The target is bacterial thioredoxin.

Target sequence: MASEHVVNVTAETFAQEVLQSDVPIIVDFWAEWCGPCKAIAPFYEQLAANYGGKVKVAKVNVDHAQNIAAKYGIQAIPTFIAFKGGQPVNQLRGASKGELEKLFANAAA

Starting nanobody (VHH), numbered sequentially along the chain: QVQLVESGGALVQPGGSLRLSCAASGFTVRDKTMRWYRQAPGKEREWVAGMPSRSNITSYEDSVKGRFTISRDDARNTVYLQMNSLKPEDTAVYYCNVKIESDYWGQGTQVTVSS

Structure prediction before any mutation:
């Protein structure tokens, strides 16, 4: 579920929202049918709110952005990628809350 | 005329392996998100694994991750579920699923894991 702190990014908006971002941005690659994706979503929203102003936060539905998922080699969901300056700088495969928190903290540093 | 037919279910001992097949007709498997569900006696149907259209992306329910593998064969229009290290709690009827205008299900195939 998108909130004021998490942006839904499509294949059409990915370059503008993610690659051209002036601040670090974390992208959640997910799908509606993915149980672990849905289970971690509330925690992702909480982290997005806590890091507002330091880190931008987005999600990309792989059912609707297959070319983006392919470009970044997504093999499993959920997968989270941190981008800085249009480049992926860190990645988390899977739905570990502790590792996701570390991903946010590192991006904000 | 969308049709899904599961096969490959059997009685196996704990630690054993099975490969389930889901033969599809009326649509092209590569072009749709394909999913496996299971239903144990007295329980609700639960999602097991999924694979979106035109990709090799996969996702699994936590209790089967690392043991089960979803895959597809585009030439045969078939989806598979390779199940390794089977446990008694994997006992269930397994269903293949596709959502087009609505959800379509196969008849299911019974997997029983018992010593």
């Amino acid at each position: 579920m998108a909130s004021e702190h998490v942006v839904n990014v499509t294949a059409e908006t990915f370059a503008q929202e993610v690659l051209q971002s002036d601040v670090p941005i974390i992208v959640d690659f997910w799908a509606e049918w993915c149980g672990p994706c849905k289970a971690i979503a509330p925690f992702y929203e909480q982290l997005a709110a806590n890091y507002g102003g330091k880190v931008k936060v987005a999600k990309v539905n792989v059912d609707h952005a297959q070319n983006i998922a392919a470009k970044y080699g997504i093999q499993a969901i959920p997968t989270f990628i941190a981008f800085k300056g249009g480049q992926p700088v860190n990645q988390l495969r899977g739905a570990s809350k502790g590792e996701l928190e570390k991903l946010f903290a590192n991006a904000a540093a | 005329q969308v049709q899904l037919v599961e096969s490959g279910g059997a009685l196996v001992q704990p630690g054993g392996s099975l490969r389930l097949s889901c033969a599809a007709s009326g649509f092209t498997v590569r072009d749709k998100t394909m999913r496996w569900y299971r239903q144990a006696p007295g329980k609700e149907r639960e999602w097991v694994a999924g694979m979106p259209s035109r990709s090799n992306i996969t996702s699994y329910e936590d209790s089967v991750k690392g043991r089960f593998t979803i895959s597809r064969d585009d030439a045969r229009n078939t989806v598979y579920l390779q199940m390794n290290s089977l446990k008694p709690e994997d006992t269930a009827v397994y269903y293949c699923n596709v959502k087009i205008e609505s959800d379509y299900w196969g008849q299911g195939t019974q997997v029983t894991v018992s010593s």

Every structure here is a prediction, and each effect on binding comes from a computed interface score rather than a measurement.

The first trial is S53A, in the binder's CDR2, where S53 forms a hydrogen bond with target Q66. The variant ranks higher than the starting design and becomes the current lead. A53 only grazes Q66, which suggests that the serine hydroxyl is dispensable, although the contacts do not explain why removing it helps.

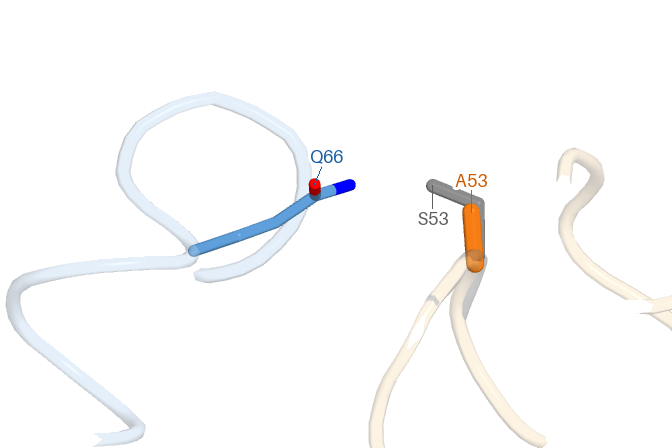
S53A beside target Q66, with the old side chain in gray, the new one in orange and the target in blue. Dashes in these pictures mark polar contacts in a single prediction; a bond that most other predictions lack is treated as absent in the text.

Trial 2, I57M, changes a CDR2 residue that nestles against target V62, I74, Q75, A76 and I77. It ranks far worse than the current lead, so I57 stays. The model finds no reliable binding arrangement for the variant. Methionine is longer and more flexible than isoleucine and may fit this largely nonpolar patch less snugly.

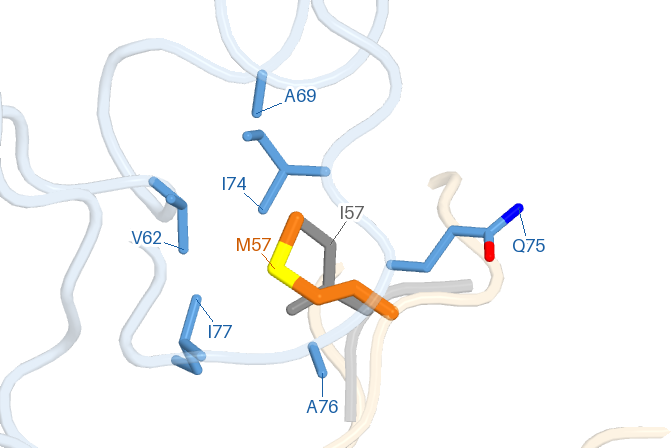
I57M among target V62, A69, I74, Q75, A76 and I77.

In trial 3 the swap is S59D. Binder S59, also in CDR2, lies against target W33, C34 and I77 and hydrogen-bonds to the I77 backbone. By the score, the variant is far inferior, and it is dropped. Its placement is uncertain, but aspartate would probably bring a charge into a tight site while removing a hydroxyl that can donate a hydrogen bond.

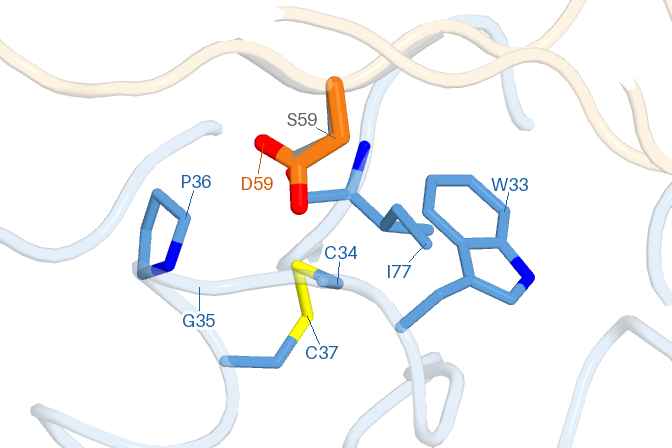
S59D laid onto the earlier design's pose, with target W33, C34, G35, P36, C37 and I77.

Trial 4 makes G50F at a CDR2 glycine that has only slight contact with target W33. The model rates this design far less likely to bind, and G50 remains. No dependable complex emerges to show new contacts. A plausible reading is that there is no room for a phenyl ring beside W33.

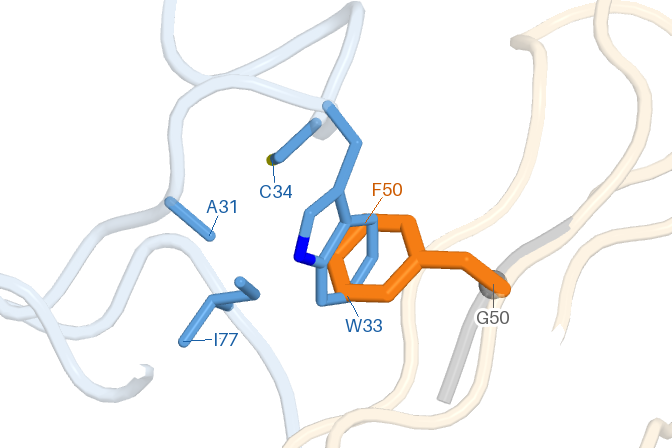
G50F superimposed on the earlier design's pose, near target A31, W33, C34 and I77.

Trial 5, I57W, returns to the isoleucine resting on target V62 and the stretch from I74 to I77. The design ranks far lower, leaving the current lead unchanged. The model cannot place it with confidence. Tryptophan is hydrophobic too, but its broad, flat ring is probably a poor match for a site that suits isoleucine.

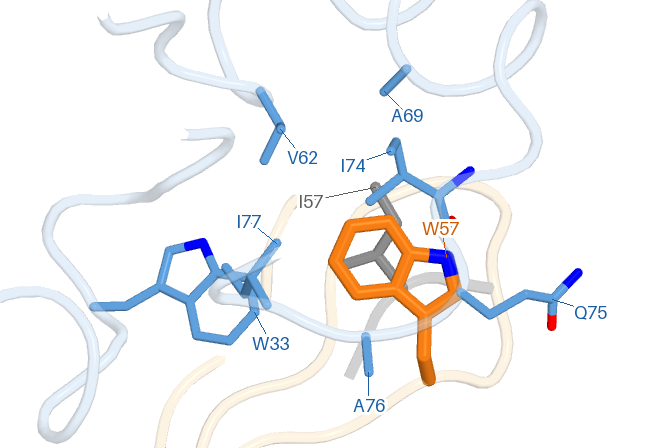
I57W with target W33, V62, A69 and I74 through I77.

Trial 6 is T58S. In CDR2, T58 pairs its backbone with those of target Q75 and I77 through hydrogen bonds. The ranking hardly moves, and the swap is not kept. S58 retains the bond to Q75 but not the one to I77, and binder S59 loses its contact with target C34. Since the pairing uses main-chain atoms, the threonine methyl group may matter little.

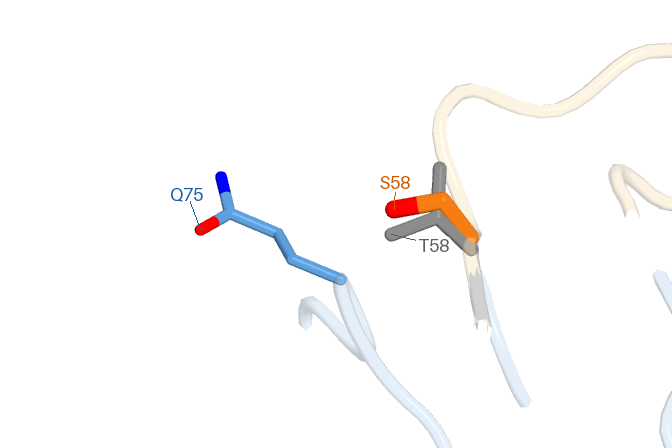
T58S next to target Q75.

Trial 7, S55T, alters a CDR2 serine that has no consistent contact with the target. It is superior by the score and joins S53A in the current lead. T55 now rests against target Q66. Elsewhere, binder P52 gains contact with target V62, while binder S59 loses contact with target C34. The added methyl group likely gives the loop more surface to lay against Q66.

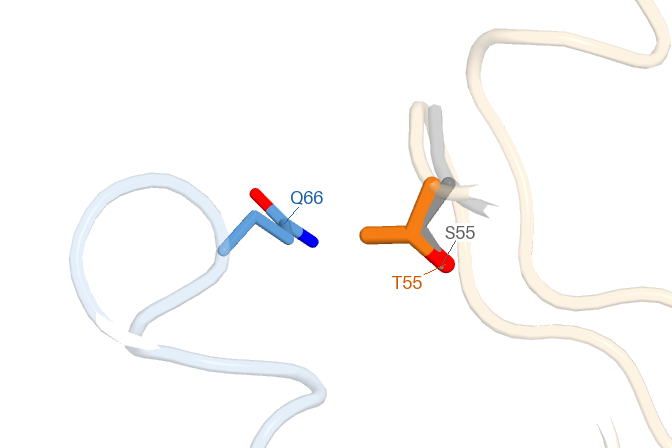
S55T alongside target Q66.

Trial 8 brings T58L to the residue whose backbone bonds with target Q75 and I77. This variant ranks far worse and is set aside. With no trustworthy pose, the cause is open. Given that serine is tolerated, leucine's greater bulk may disturb the close approach of the two backbones.

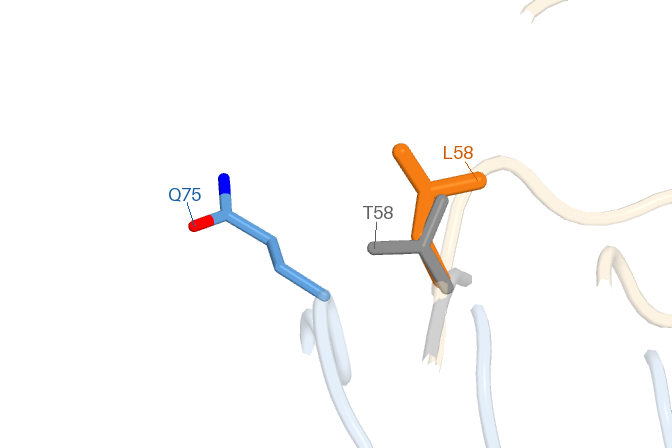
T58L laid onto the earlier design's pose, beside target Q75.

In trial 9, I57L replaces the side chain that contacts target V62, I74, Q75, A76 and I77. The result ranks far below the current lead, which keeps I57. L57 touches all the same target residues, so the contacts alone do not account for the drop. Leucine branches one carbon farther from the backbone, and the site may be sensitive to that difference in shape.

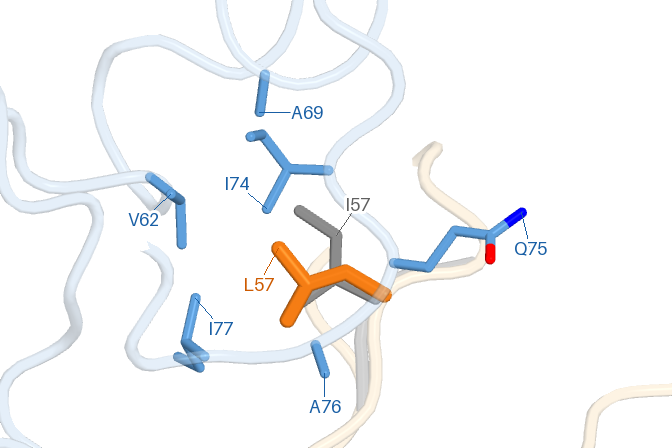
I57L among target V62, A69 and I74 through I77.

Trial 10 moves to CDR1 with R35E, where binder R35 leans on target W33. By the model, the variant is more likely to bind, and the current lead becomes R35E/S53A/S55T. E35 scarcely reaches W33, and binder S59 regains target C34. Binder T33 loses its hydrogen bond to target D63, while binder W47 and P52 lose contact with target C34 and V62, respectively. These shifts do not readily explain the gain, and the swap cannot separate an effect of shorter length from one of reversed charge.

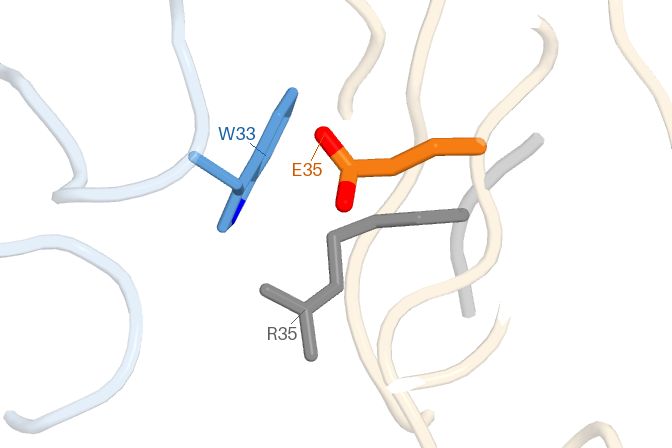
R35E near target W33.

Trial 11 tests T58V, again at the threonine paired with the backbone of target Q75 and I77. It ranks about level with the current lead, so T58 stays. V58 preserves the pairing and adds contact with target A76. Valine is close to threonine in size, and the swaps here together suggest that compactness matters more than the hydroxyl.

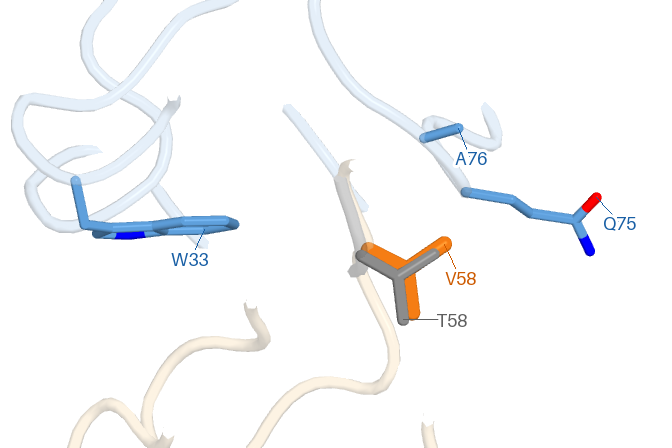
T58V with target W33, Q75 and A76.

Trial 12 is T33I, at a CDR1 threonine that sits against target W33. The design ranks lower and is not carried forward. Binder I33 still contacts that tryptophan, so no lost partner explains the result. A larger, wholly nonpolar side chain may be less welcome near the target's charged D63.

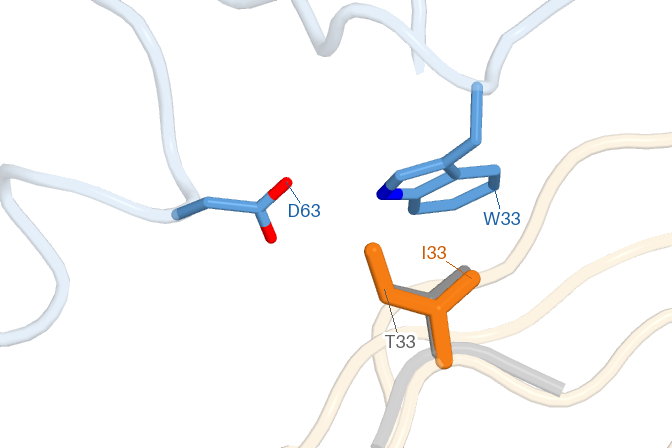
T33I beside target W33 and D63.

Trial 13 repeats I57L, now with R35E present and with I57 contacting target V62, A76 and I77. Once more the swap is far inferior by the score and is discarded. This time the model does not settle on a binding position. The same outcome in both backgrounds supports the inference that isoleucine's particular shape matters.

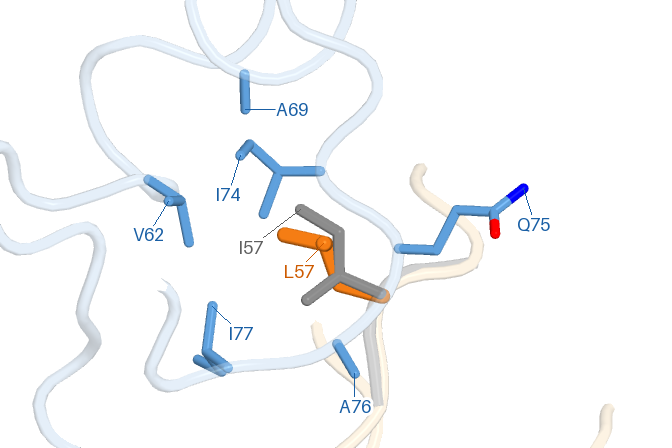
I57L with target V62, A69, I74, Q75, A76 and I77.

In trial 14, A53P changes a residue whose backbone, in the current lead, hydrogen-bonds to target Q66. The variant ranks far worse, and A53 is retained. P53 lacks that bond and merely brushes Q66. Proline has no backbone NH to donate and restricts the loop's geometry, either of which could be responsible.

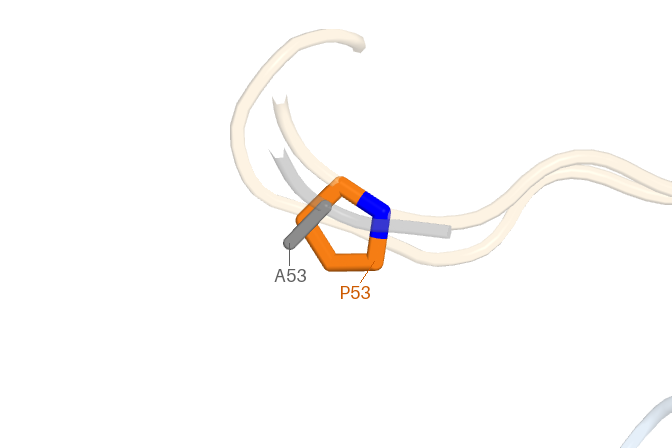
A53P, with no target residue close enough to be drawn.

Trial 15, P52G, alters the neighboring CDR2 residue, which lies against target W33. It ranks better and is taken into the current lead. G52 makes only glancing contact with target W33 and D63, so added packing is an unlikely cause. Glycine may instead free the loop to seat its other residues more comfortably.

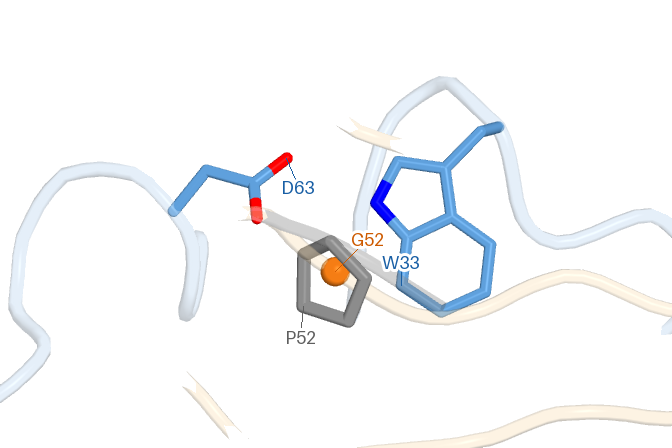
P52G near target W33 and D63.

Trial 16 is R54K, at a CDR2 arginine that just reaches target Q66. The score does not meaningfully distinguish the variant from the current lead, and R54 stays. K54 has the same marginal contact, as seems reasonable for an exchange of long, positive side chains at the edge of the interface.

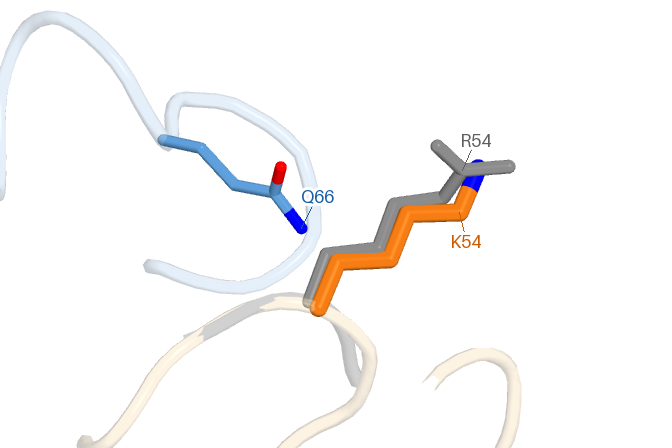
R54K next to target Q66.

The best design overall is R35E/P52G/S53A/S55T. It ranks far higher than the starting nanobody, and its interface is predicted with confidence.

Final sequence: QVQLVESGGALVQPGGSLRLSCAASGFTVRDKTMEWYRQAPGKEREWVAGMGARTNITSYEDSVKGRFTISRDDARNTVYLQMNSLKPEDTAVYYCNVKIESDYWGQGTQVTVSS

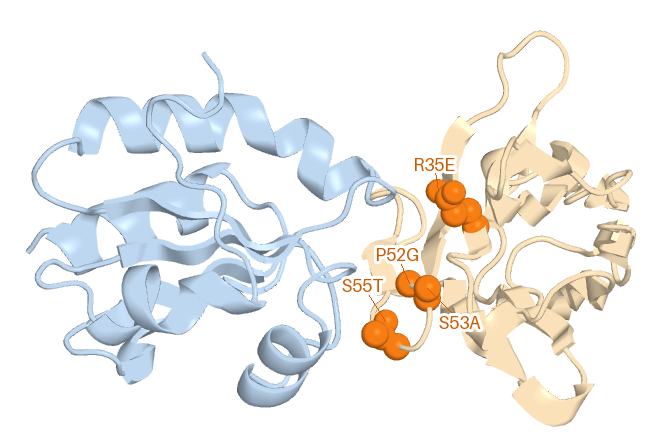
The whole final complex, with the target in pale blue, the binder in pale orange and the side chains that differ from the start as orange spheres.

Against this target, the predictions favor a binder that lays CDR2 residues 57 to 59 along the target loop from I74 to I77. Position 57 calls for isoleucine, fitted against target V62, I74, A76 and I77. Position 58 pairs its backbone with target Q75 and I77 and accepts compact threonine, valine or serine. Position 59 suits serine, which tucks against target W33, C34 and I77 and bonds to the I77 backbone. Binder T33 also covers target W33. Framework W47, never varied here, bonds to the backbone of that tryptophan and rests on target G35 and P36.

Around this core, the model prefers glutamate to arginine at binder position 35 and glycine to proline at 52. It favors engaging target Q66 through the backbone of A53 and the side chain of T55, while arginine and lysine serve about equally at 54. The predictions argue against methionine, tryptophan or even leucine at 57, and against the added bulk of isoleucine at 33, phenylalanine at 50 or leucine at 58. They also disfavor aspartate at 59 and proline at 53, both positions where the favored residue makes a hydrogen bond to the target.